User: A lone tryptophan sits on a strand beside the helices of this site on a plasmid stabilization protein from Sphingobacteriaceae. How does my nanobody engage it and its surroundings?

Target: MKLEVRWTPNAEQTFDVIYQFVLEQWGFEIAENLKLKILKTLDQISEQPFLFQESSLKDVRKAVISKYTSLFYEVLENHILLVFFWDNRQQPIF

Starting nanobody: QVQLQESGGGLVQPGGSLRLSCSASGSTDDIKKLGWYRQALGKQRELVANISRSGFPIYIDSVKGRFTISRDNAKNMVYLQMNSLKPEDTAVYFCNAEVYRSRGGFKYSEYWGQGTQVTVSS

Predicted complex (target, then binder):
Amino acid sequence: MKLEVRWTPNAEQTFDVIYQFVLEQWGFEIAENLKLKILKTLDQISEQPFLFQESSLKDVRKAVISKYTSLFYEVLENHILLVFFWDNRQQPIF
Amino acid sequence: QVQLQESGGGLVQPGGSLRLSCSASGSTDDIKKLGWYRQALGKQRELVANISRSGFPIYIDSVKGRFTISRDNAKNMVYLQMNSLKPEDTAVYFCNAEVYRSRGGFKYSEYWGQGTQVTVSS
Repeated sequence: MKLEVRWTPNAEQTFDVIYQFVLEQWGFEIAENLKLKILKTLDQISEQPFLFQESSLKDVRKAVISKYTSLFYEVLENHILLVFFWDNRQQPIF
Repeated sequence: QVQLQESGGGLVQPGGSLRLSCSASGSTDDIKKLGWYRQALGKQRELVANISRSGFPIYIDSVKGRFTISRDNAKNMVYLQMNSLKPEDTAVYFCNAEVYRSRGGFKYSEYWGQGTQVTVSS
């Protein structure tokens, strides 16, 4: 059973900020590759909601997208809720 | 499905301005991003700018400060205001929509307009 994937405003904003940073630092091709990895992970989570382990945040799971990017999400009754994306090179606070 | 229709291209002198418009129709509820790409003769298509549903814009460096992207969610329109145009801005400009569908899992799709020619020449 595949769950619906829903975006919080914070997830949309943090995705865009990370994409913009990658675009500025490493160019279009690298930014697009990151986007493709993220989209693939969302498809995986829709099929296997519990694939990734829980984070230190209660009820929030952490999917490591790449060396530099992680996704934090919740599994709810009828859908997956994307909470935010994180640049792993920043000091971890989660 | 999403259909995109561009308008506003044309011939302009260096330093001039043009405003491109794009209307989106069809299944527009899942559009996350609207934007503009361009393709100059003999070159690969490249991103110019895009804008999220919440209004977050992304620009390539060569157009920052000269181009402004905006969207009207109620009308499903995206606009590109192009100021201080240079000959190197000459290209076919394509409207683009990024669609993230969530029912029955997750799916990503892109839709493209047919393009509008922008020519910057004295």

Reply: All structures and binding effects here are computed predictions, not laboratory measurements. Numbering runs sequentially along each chain, without an antibody scheme.

That tryptophan, target W7, meets binder Y100 in CDR3. Nearby, binder F106 lies against target V5, L39, L42 and D43. In CDR2, F56 and I58 rest on the target helix carrying D16 through Q20. This design is our first reference.

User: Would I58V+S102N disrupt binding to the target?

Reply: Yes, predicted binding weakens, so the reference stays. Binder V58 still touches target Y19 and adds Q20. In CDR3, N102 remains against target E4 and V5 but loses serine's hydrogen bond to the V5 backbone. That lost bond may matter, though the two mutations cannot be separated.

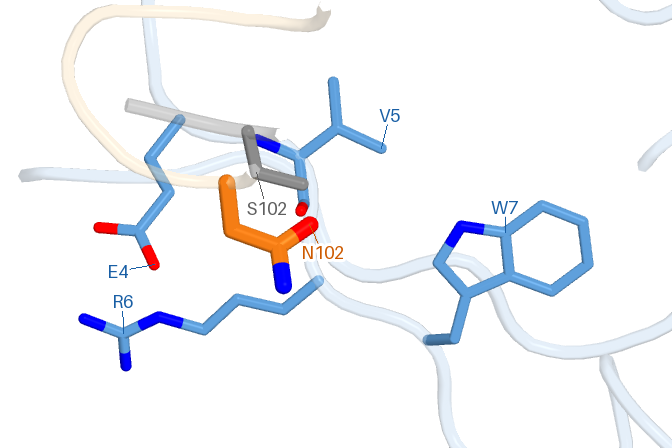
S102N beside target E4, V5, R6 and W7, with the old side chain gray, the new one orange and target residues blue. Dashes in these pictures mark polar contacts in a single prediction; some don't hold up in repeat predictions, and the text doesn't count them.

User: Tell me if S52I+I58A compromises binding.

Reply: Yes, predicted binding is severely compromised, and the mutant has no reliable placement. In the reference's CDR2, S52 grazes target D16 and I58 leans on target Y19. Isoleucine may crowd the aspartate, while alanine probably offers the tyrosine too little surface.

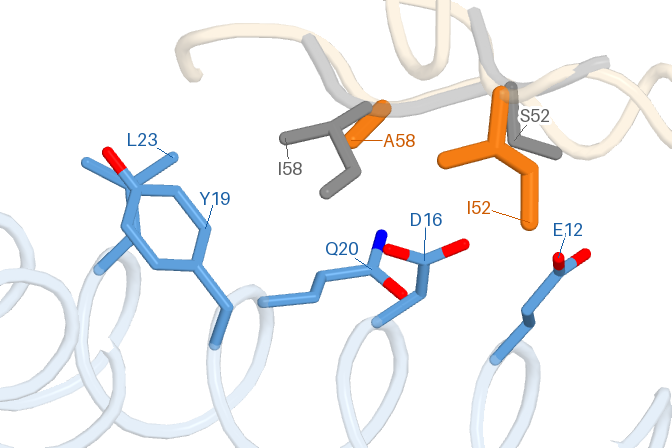
I58A and S52I laid onto the reference pose, with target E12, D16, Y19, Q20 and L23.

User: How does Y59D+Y100H+S102A+F106Q look for binding?

Reply: Very poor; predicted binding deteriorates sharply, with no dependable pose. Binder Y59 only skims target L23, but Y100 and F106 cover hydrophobic target residues, including W7, L39 and L42, which polar replacements probably suit less. Alanine also removes the S102 hydroxyl beside target V5.

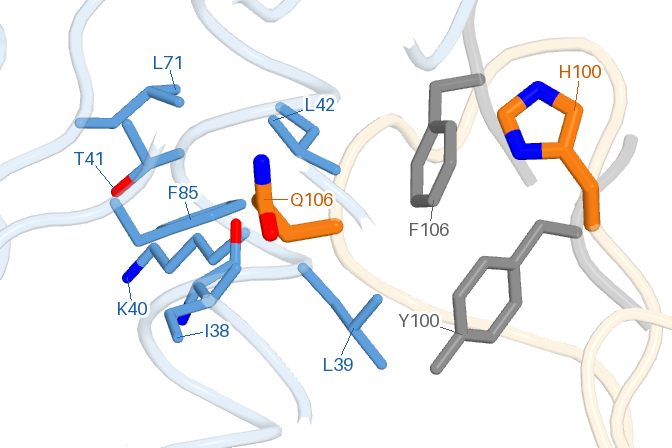
F106Q and Y100H laid onto the reference pose, with target I38, L39, K40, T41, L42, L71 and F85.

User: Would F56L+Y108K make the binder better?

Reply: Probably not; it is predicted to be far worse, and its placement is uncertain. Binder F56 normally covers target D16, V17 and Q20, while Y108 in CDR3 touches target L39 and hydrogen-bonds to K35. Both rings disappear, and the new lysine may repel target K35.

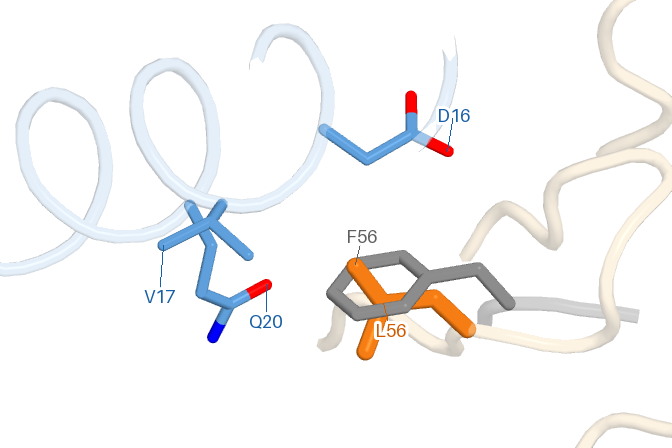
F56L with target D16, V17 and Q20.

User: Would K32N+P57Q disrupt binding?

Reply: No, it enhances predicted binding and becomes the reference. In CDR1, N32 gives up lysine's salt bridge with target E12. In CDR2, Q57 only brushes target Q20, as proline does, while binder I60 gains contact with target L23. These contacts do not readily explain the gain.

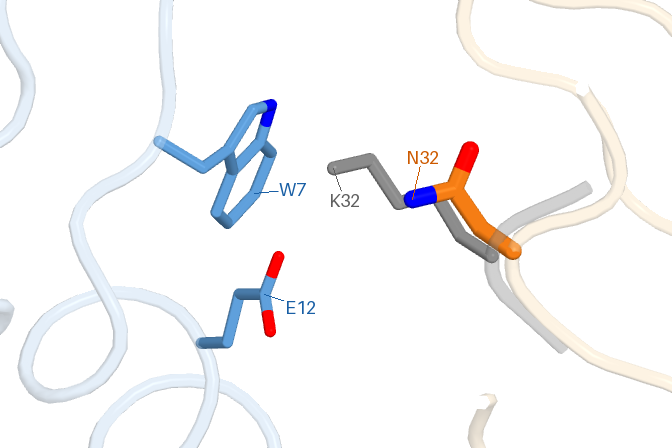
K32N with target W7 and E12.

User: Tell me if F56I+G105S compromises binding.

Reply: Yes, badly in the prediction, which gives no trustworthy pose. Branched isoleucine may fit the target helix less well than the flat F56 ring. Binder G105 in CDR3 lies just beside target K2 through V5 and S46, where even a small side chain might crowd the loop.

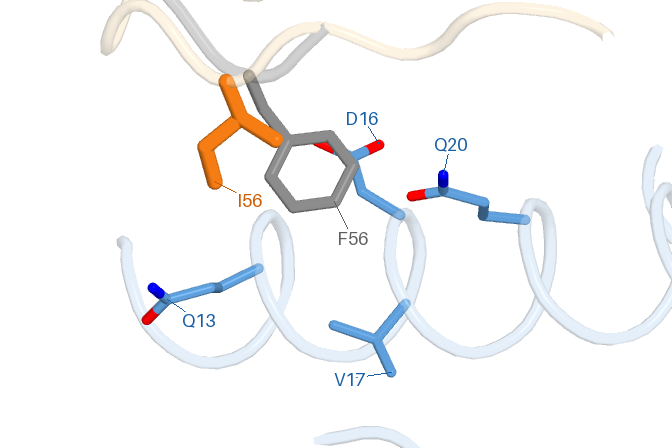
F56I with target Q13, D16, V17 and Q20.

User: How does Q57Y+V99I+R101P+Y108F look for binding?

Reply: Promising: predicted binding improves, making this the reference. In CDR3, R101 has no stable contact, whereas P101 nestles against target W7, L39 and L42 and hydrogen-bonds to W7 through its backbone. Binder F108 loses the hydrogen bond to target K35 but lies against F15, K35 and L39. Both plausibly suit this hydrophobic patch. Binder Y57 adds a backbone hydrogen bond to target Q20, and position 99 still makes no lasting contact.

The pose also shifts: binder N32 and R53 engage target E12, and binder S52 bonds to target D16, while binder K33 loses its salt bridge there. No single mutation can take the credit.

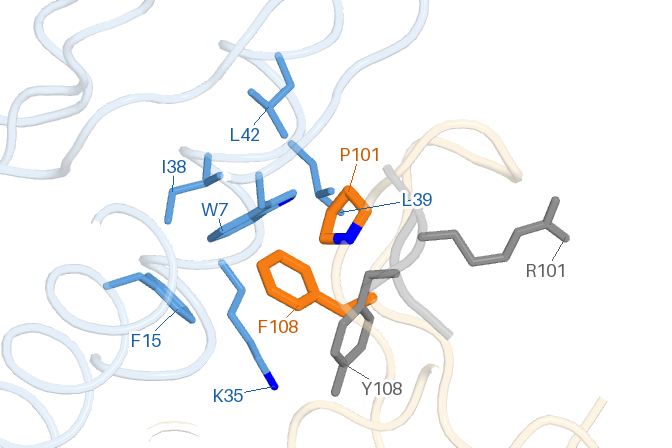
Y108F and R101P, with the old binder laid onto the new pose beside target W7, F15, K35, I38, L39 and L42.

User: Would R53S+R103E make the binder better?

Reply: Probably not; predicted binding is worse. In CDR2, S53 replaces a salt bridge to target E12 with a hydrogen bond. In CDR3, E103 loses arginine's salt bridge to target E4 and its backbone bond with V5. Placing a negative charge beside E4 probably adds repulsion.

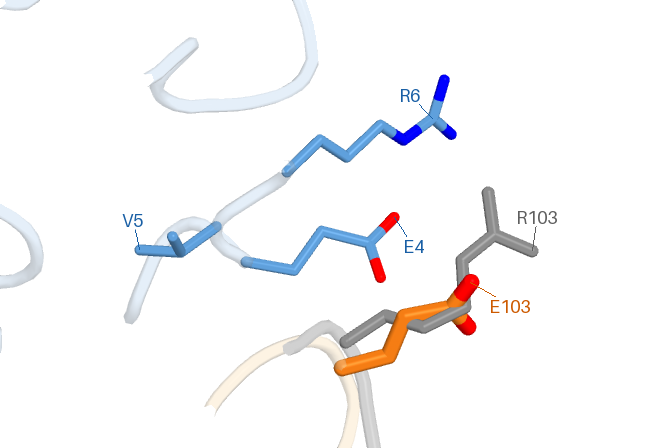
R103E with target E4, V5 and R6.

User: Would K33R+Y100F+P101R+E110H disrupt binding?

Reply: Yes, predicted binding is heavily disrupted. Binder F100 lacks tyrosine's hydrogen bond to target D16 and trades F15 for L39 and L42, while binder R101 abandons proline's contacts. Those losses apparently outweigh a salt bridge from binder R33 to target D16 and the removal of binder E110's charge near target E32.

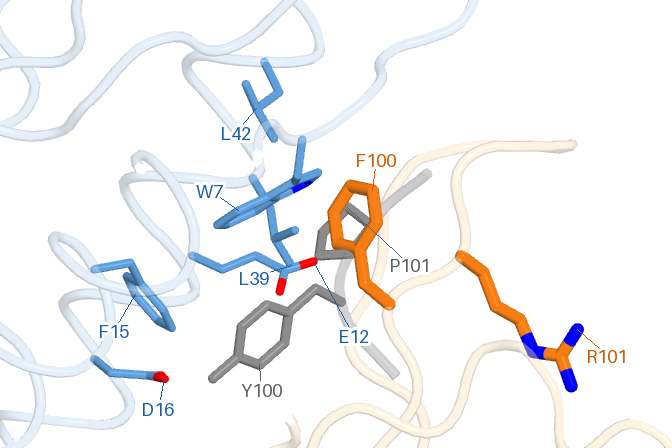
Y100F and P101R with target W7, E12, F15, D16, L39 and L42.

User: Tell me if S54K+Y57H+Y100V+S102D compromises binding.

Reply: Yes, it is predicted to bind far worse, with no settled pose. Binder S54 in CDR2 and Y100 both hydrogen-bond to target D16, so losing both hydroxyls, along with the ring against target W7 and F15, is a plausible cause. Binder Y57 bonds through its backbone and S102 makes little contact, leaving their roles less clear.

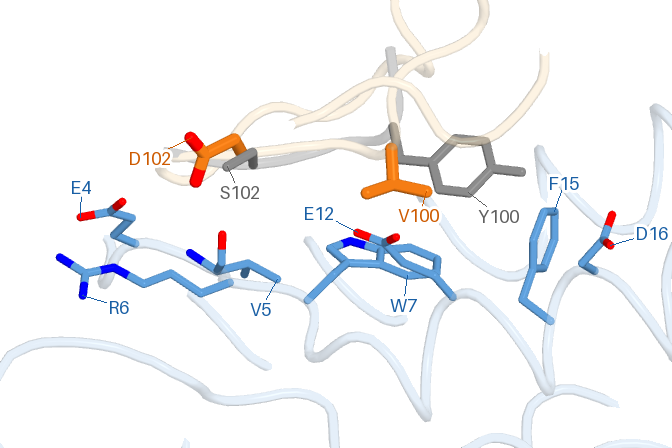
Y100V and S102D with target E4, V5, R6, W7, E12, F15 and D16.

User: How does S54D+F108M look for binding?

Reply: Poor; modelled binding falls steeply, and the new contacts are uncertain. Binder D54 would put an acid beside target D16, serine's hydrogen-bond partner. Flexible methionine may also cover target F15, K35 and L39 less snugly than the F108 ring.

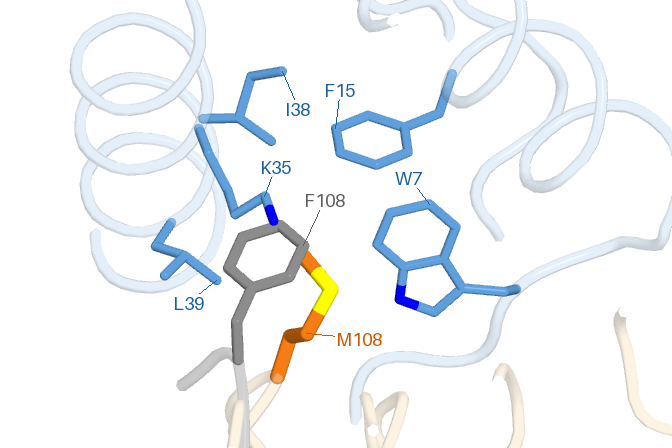
F108M with target W7, F15, K35, I38 and L39.

User: Would S54Y+F108Y make the binder better?

Reply: Probably not; it looks far worse in the prediction. The pose shifts, and binder positions 52 and 54 both lose their hydrogen bonds to target D16, perhaps because Y54 is too bulky. Binder Y108 hydrogen-bonds to target K35 but lets go of F15.

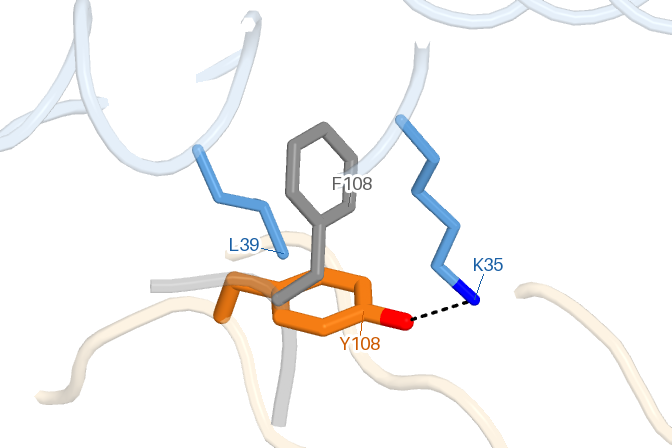
F108Y, with the old binder laid onto the new pose beside target K35 and L39.

User: Would F106Y+E110Q disrupt binding?

Reply: No, it enhances predicted binding, and both mutations join the reference. Binder Y106 keeps the ring's contacts with target V5, L42, D43 and S46, adds K2 and L3, and hydrogen-bonds to S46 and the L3 backbone. Its hydroxyl seems well matched to this polar rim. In CDR3, Q110 removes a negative charge near target E32, which may also help.

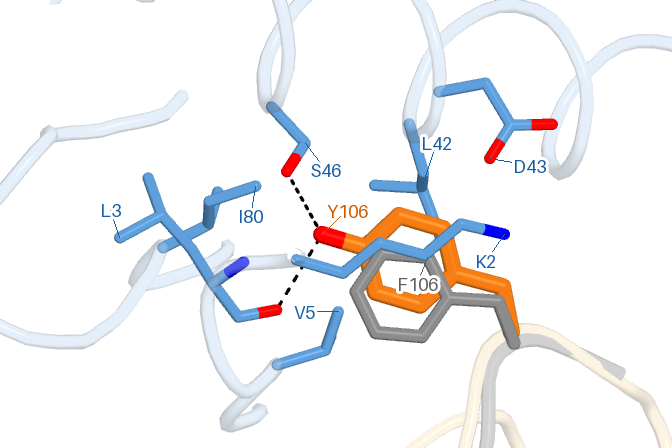
F106Y with target K2, L3, V5, L42, D43, S46 and I80.

User: Tell me if Y57P+R103K+F108Y+S109T compromises binding.

Reply: Yes, predicted binding is compromised, and the pose moves. Binder P57 loses the backbone bond to target Q20. Binder Y108 leaves target F15 and I38 for L36 and a hydrogen bond to E32, suggesting that its hydroxyl draws the ring toward polar partners. Binder K103 still touches target E4, and position 109 has no regular contact either way.

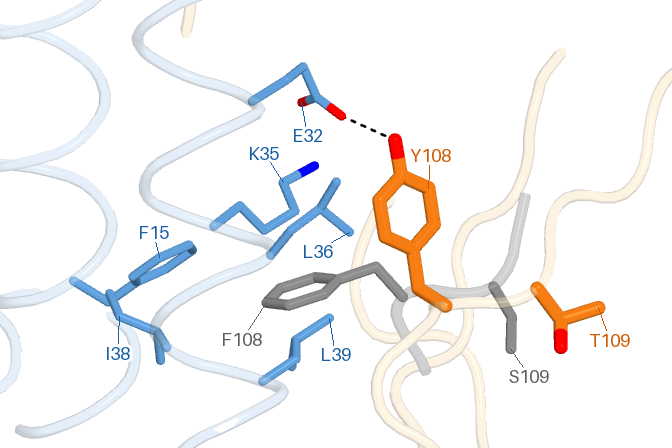
F108Y and S109T with target F15, E32, K35, L36, I38 and L39.

User: How does F56M+F108Y look for binding?

Reply: Very poor; computed binding deteriorates greatly. Binder M56 keeps target D16 and V17 but exchanges Q13 for Q20. Binder Y108 retains only target L39, losing F15, K35 and I38. The fit probably loosens in both loops.

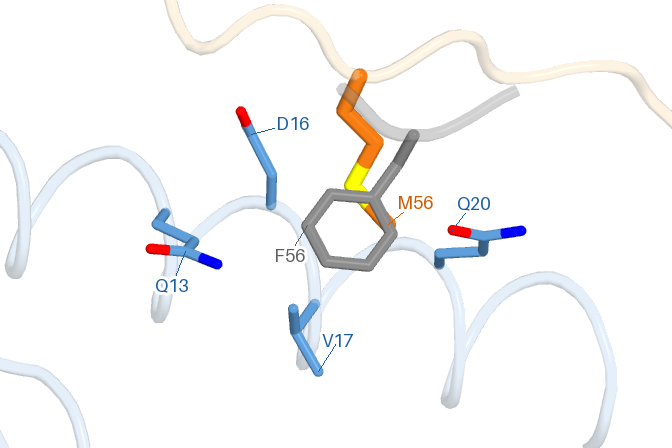
F56M with target Q13, D16, V17 and Q20.

User: Would D29S+R53S+S102D+S109T make the binder better?

Reply: Probably not; it is expected to bind worse. Target E12 loses both its salt bridge from binder R53 and its hydrogen bond from binder N32, a likely cost. Binder D102 only skirts target V5, R6 and W7, while positions 29, in CDR1, and 109 have no consistent contact before or after.

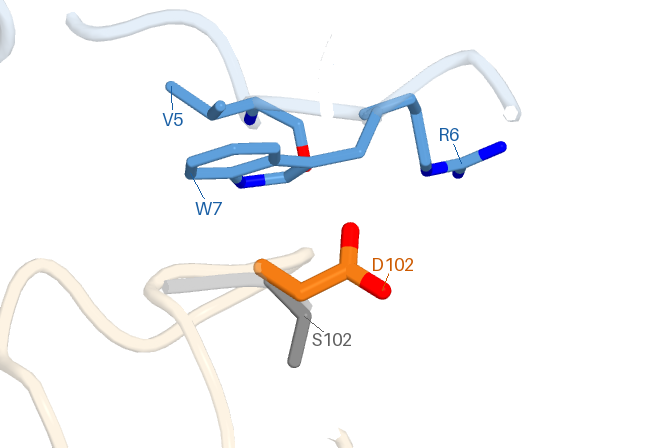
S102D with target V5, R6 and W7.

User: Would R53L+S102D disrupt binding?

Reply: Yes, predicted binding drops. Binder L53 cannot form a salt bridge with target E12, and binder N32 again loses its bond there. This suggests that arginine's charge matters, although S102D, again only lightly touching the target strand, could share the blame.

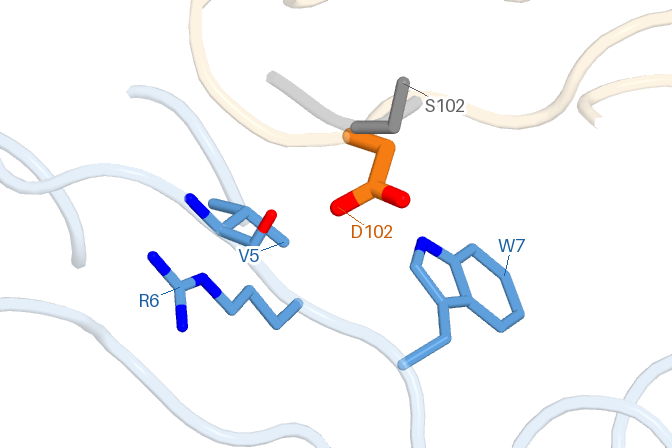
S102D beside target V5, R6 and W7.

User: Tell me if F56K+S102I compromises binding.

Reply: Yes, predicted binding suffers greatly, with no clear placement. Lysine probably cannot reproduce the broad contact of binder F56 with target Q13, D16 and V17, despite the nearby acid. Binder I102 adds bulk where serine only grazes target V5.

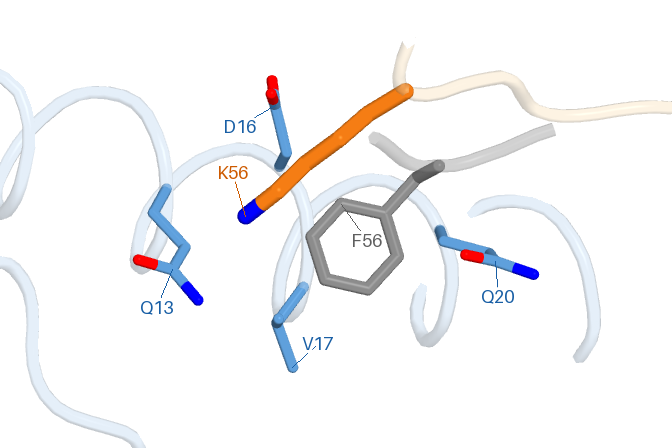
F56K with target Q13, D16, V17 and Q20.

User: How does Y100R+F108T look for binding?

Reply: Poor; predicted binding is far weaker, and no reliable pose emerges. Binder Y100 spans target W7, E12, F15 and D16, while binder F108 covers target F15, K35, I38 and L39. Charged arginine and small threonine probably leave much of that surface poorly covered.

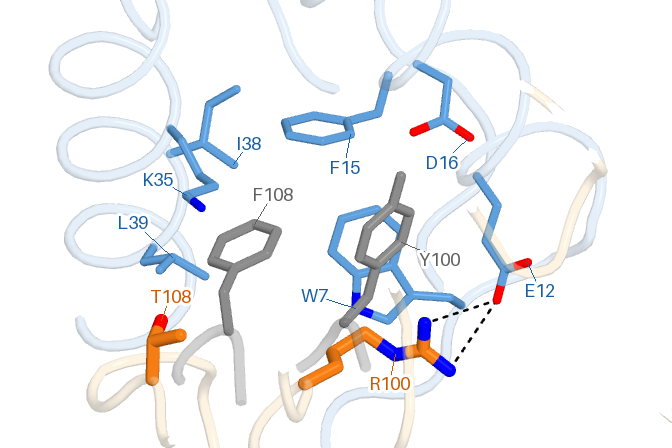
Y100R and F108T with target W7, E12, F15, D16, K35, I38 and L39.

User: Which design comes out best, and what does this target want?

Reply: The best carries K32N+P57Y+V99I+R101P+F106Y+Y108F+E110Q relative to the start. It is predicted to bind far better, with a confidently modelled interface.

Its sequence: QVQLQESGGGLVQPGGSLRLSCSASGSTDDINKLGWYRQALGKQRELVANISRSGFYIYIDSVKGRFTISRDNAKNMVYLQMNSLKPEDTAVYFCNAEIYPSRGGYKFSQYWGQGTQVTVSS

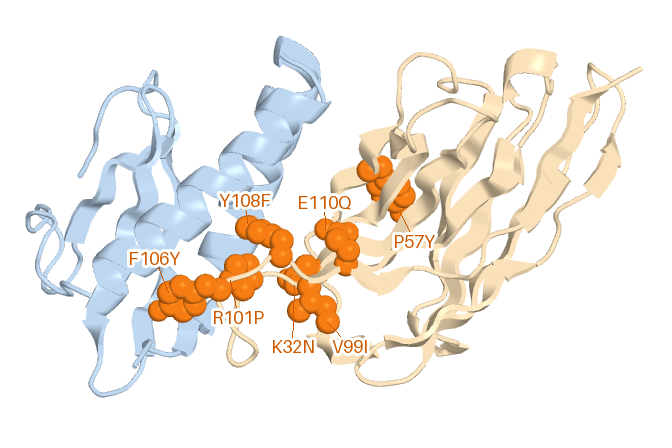
The whole final complex, with the target pale blue, the binder pale orange and side chains that differ from the start as orange spheres.

The predictions favor a CDR3 rich in rings: Y100 against target W7 and F15 with a hydrogen bond to D16, P101 against target W7, L39 and L42, and F108 against target F15, I38 and L39. They favor tyrosine at binder 106, where a hydroxyl can reach target S46 and the L3 backbone, but phenylalanine at 108.

In CDR2, they favor aromatic F56 over target V17, hydrophobic I58 on target Y19, small hydroxyl-bearing S52 and S54 beside target D16, and positive R53 opposite target E12. Binder E98 pairs with target K35, and framework Y37 and L47 cover target F28, though no mutant tests those three.

The predictions disfavor removing the rings at binder 56, 100, 101, 106 or 108, enlarging 54, and placing acids beside target E4 or D16. Restoring a salt bridge from binder 33 to target D16 does not rescue the mutants that have it. Because every mutant combines mutations, each preference remains an inference.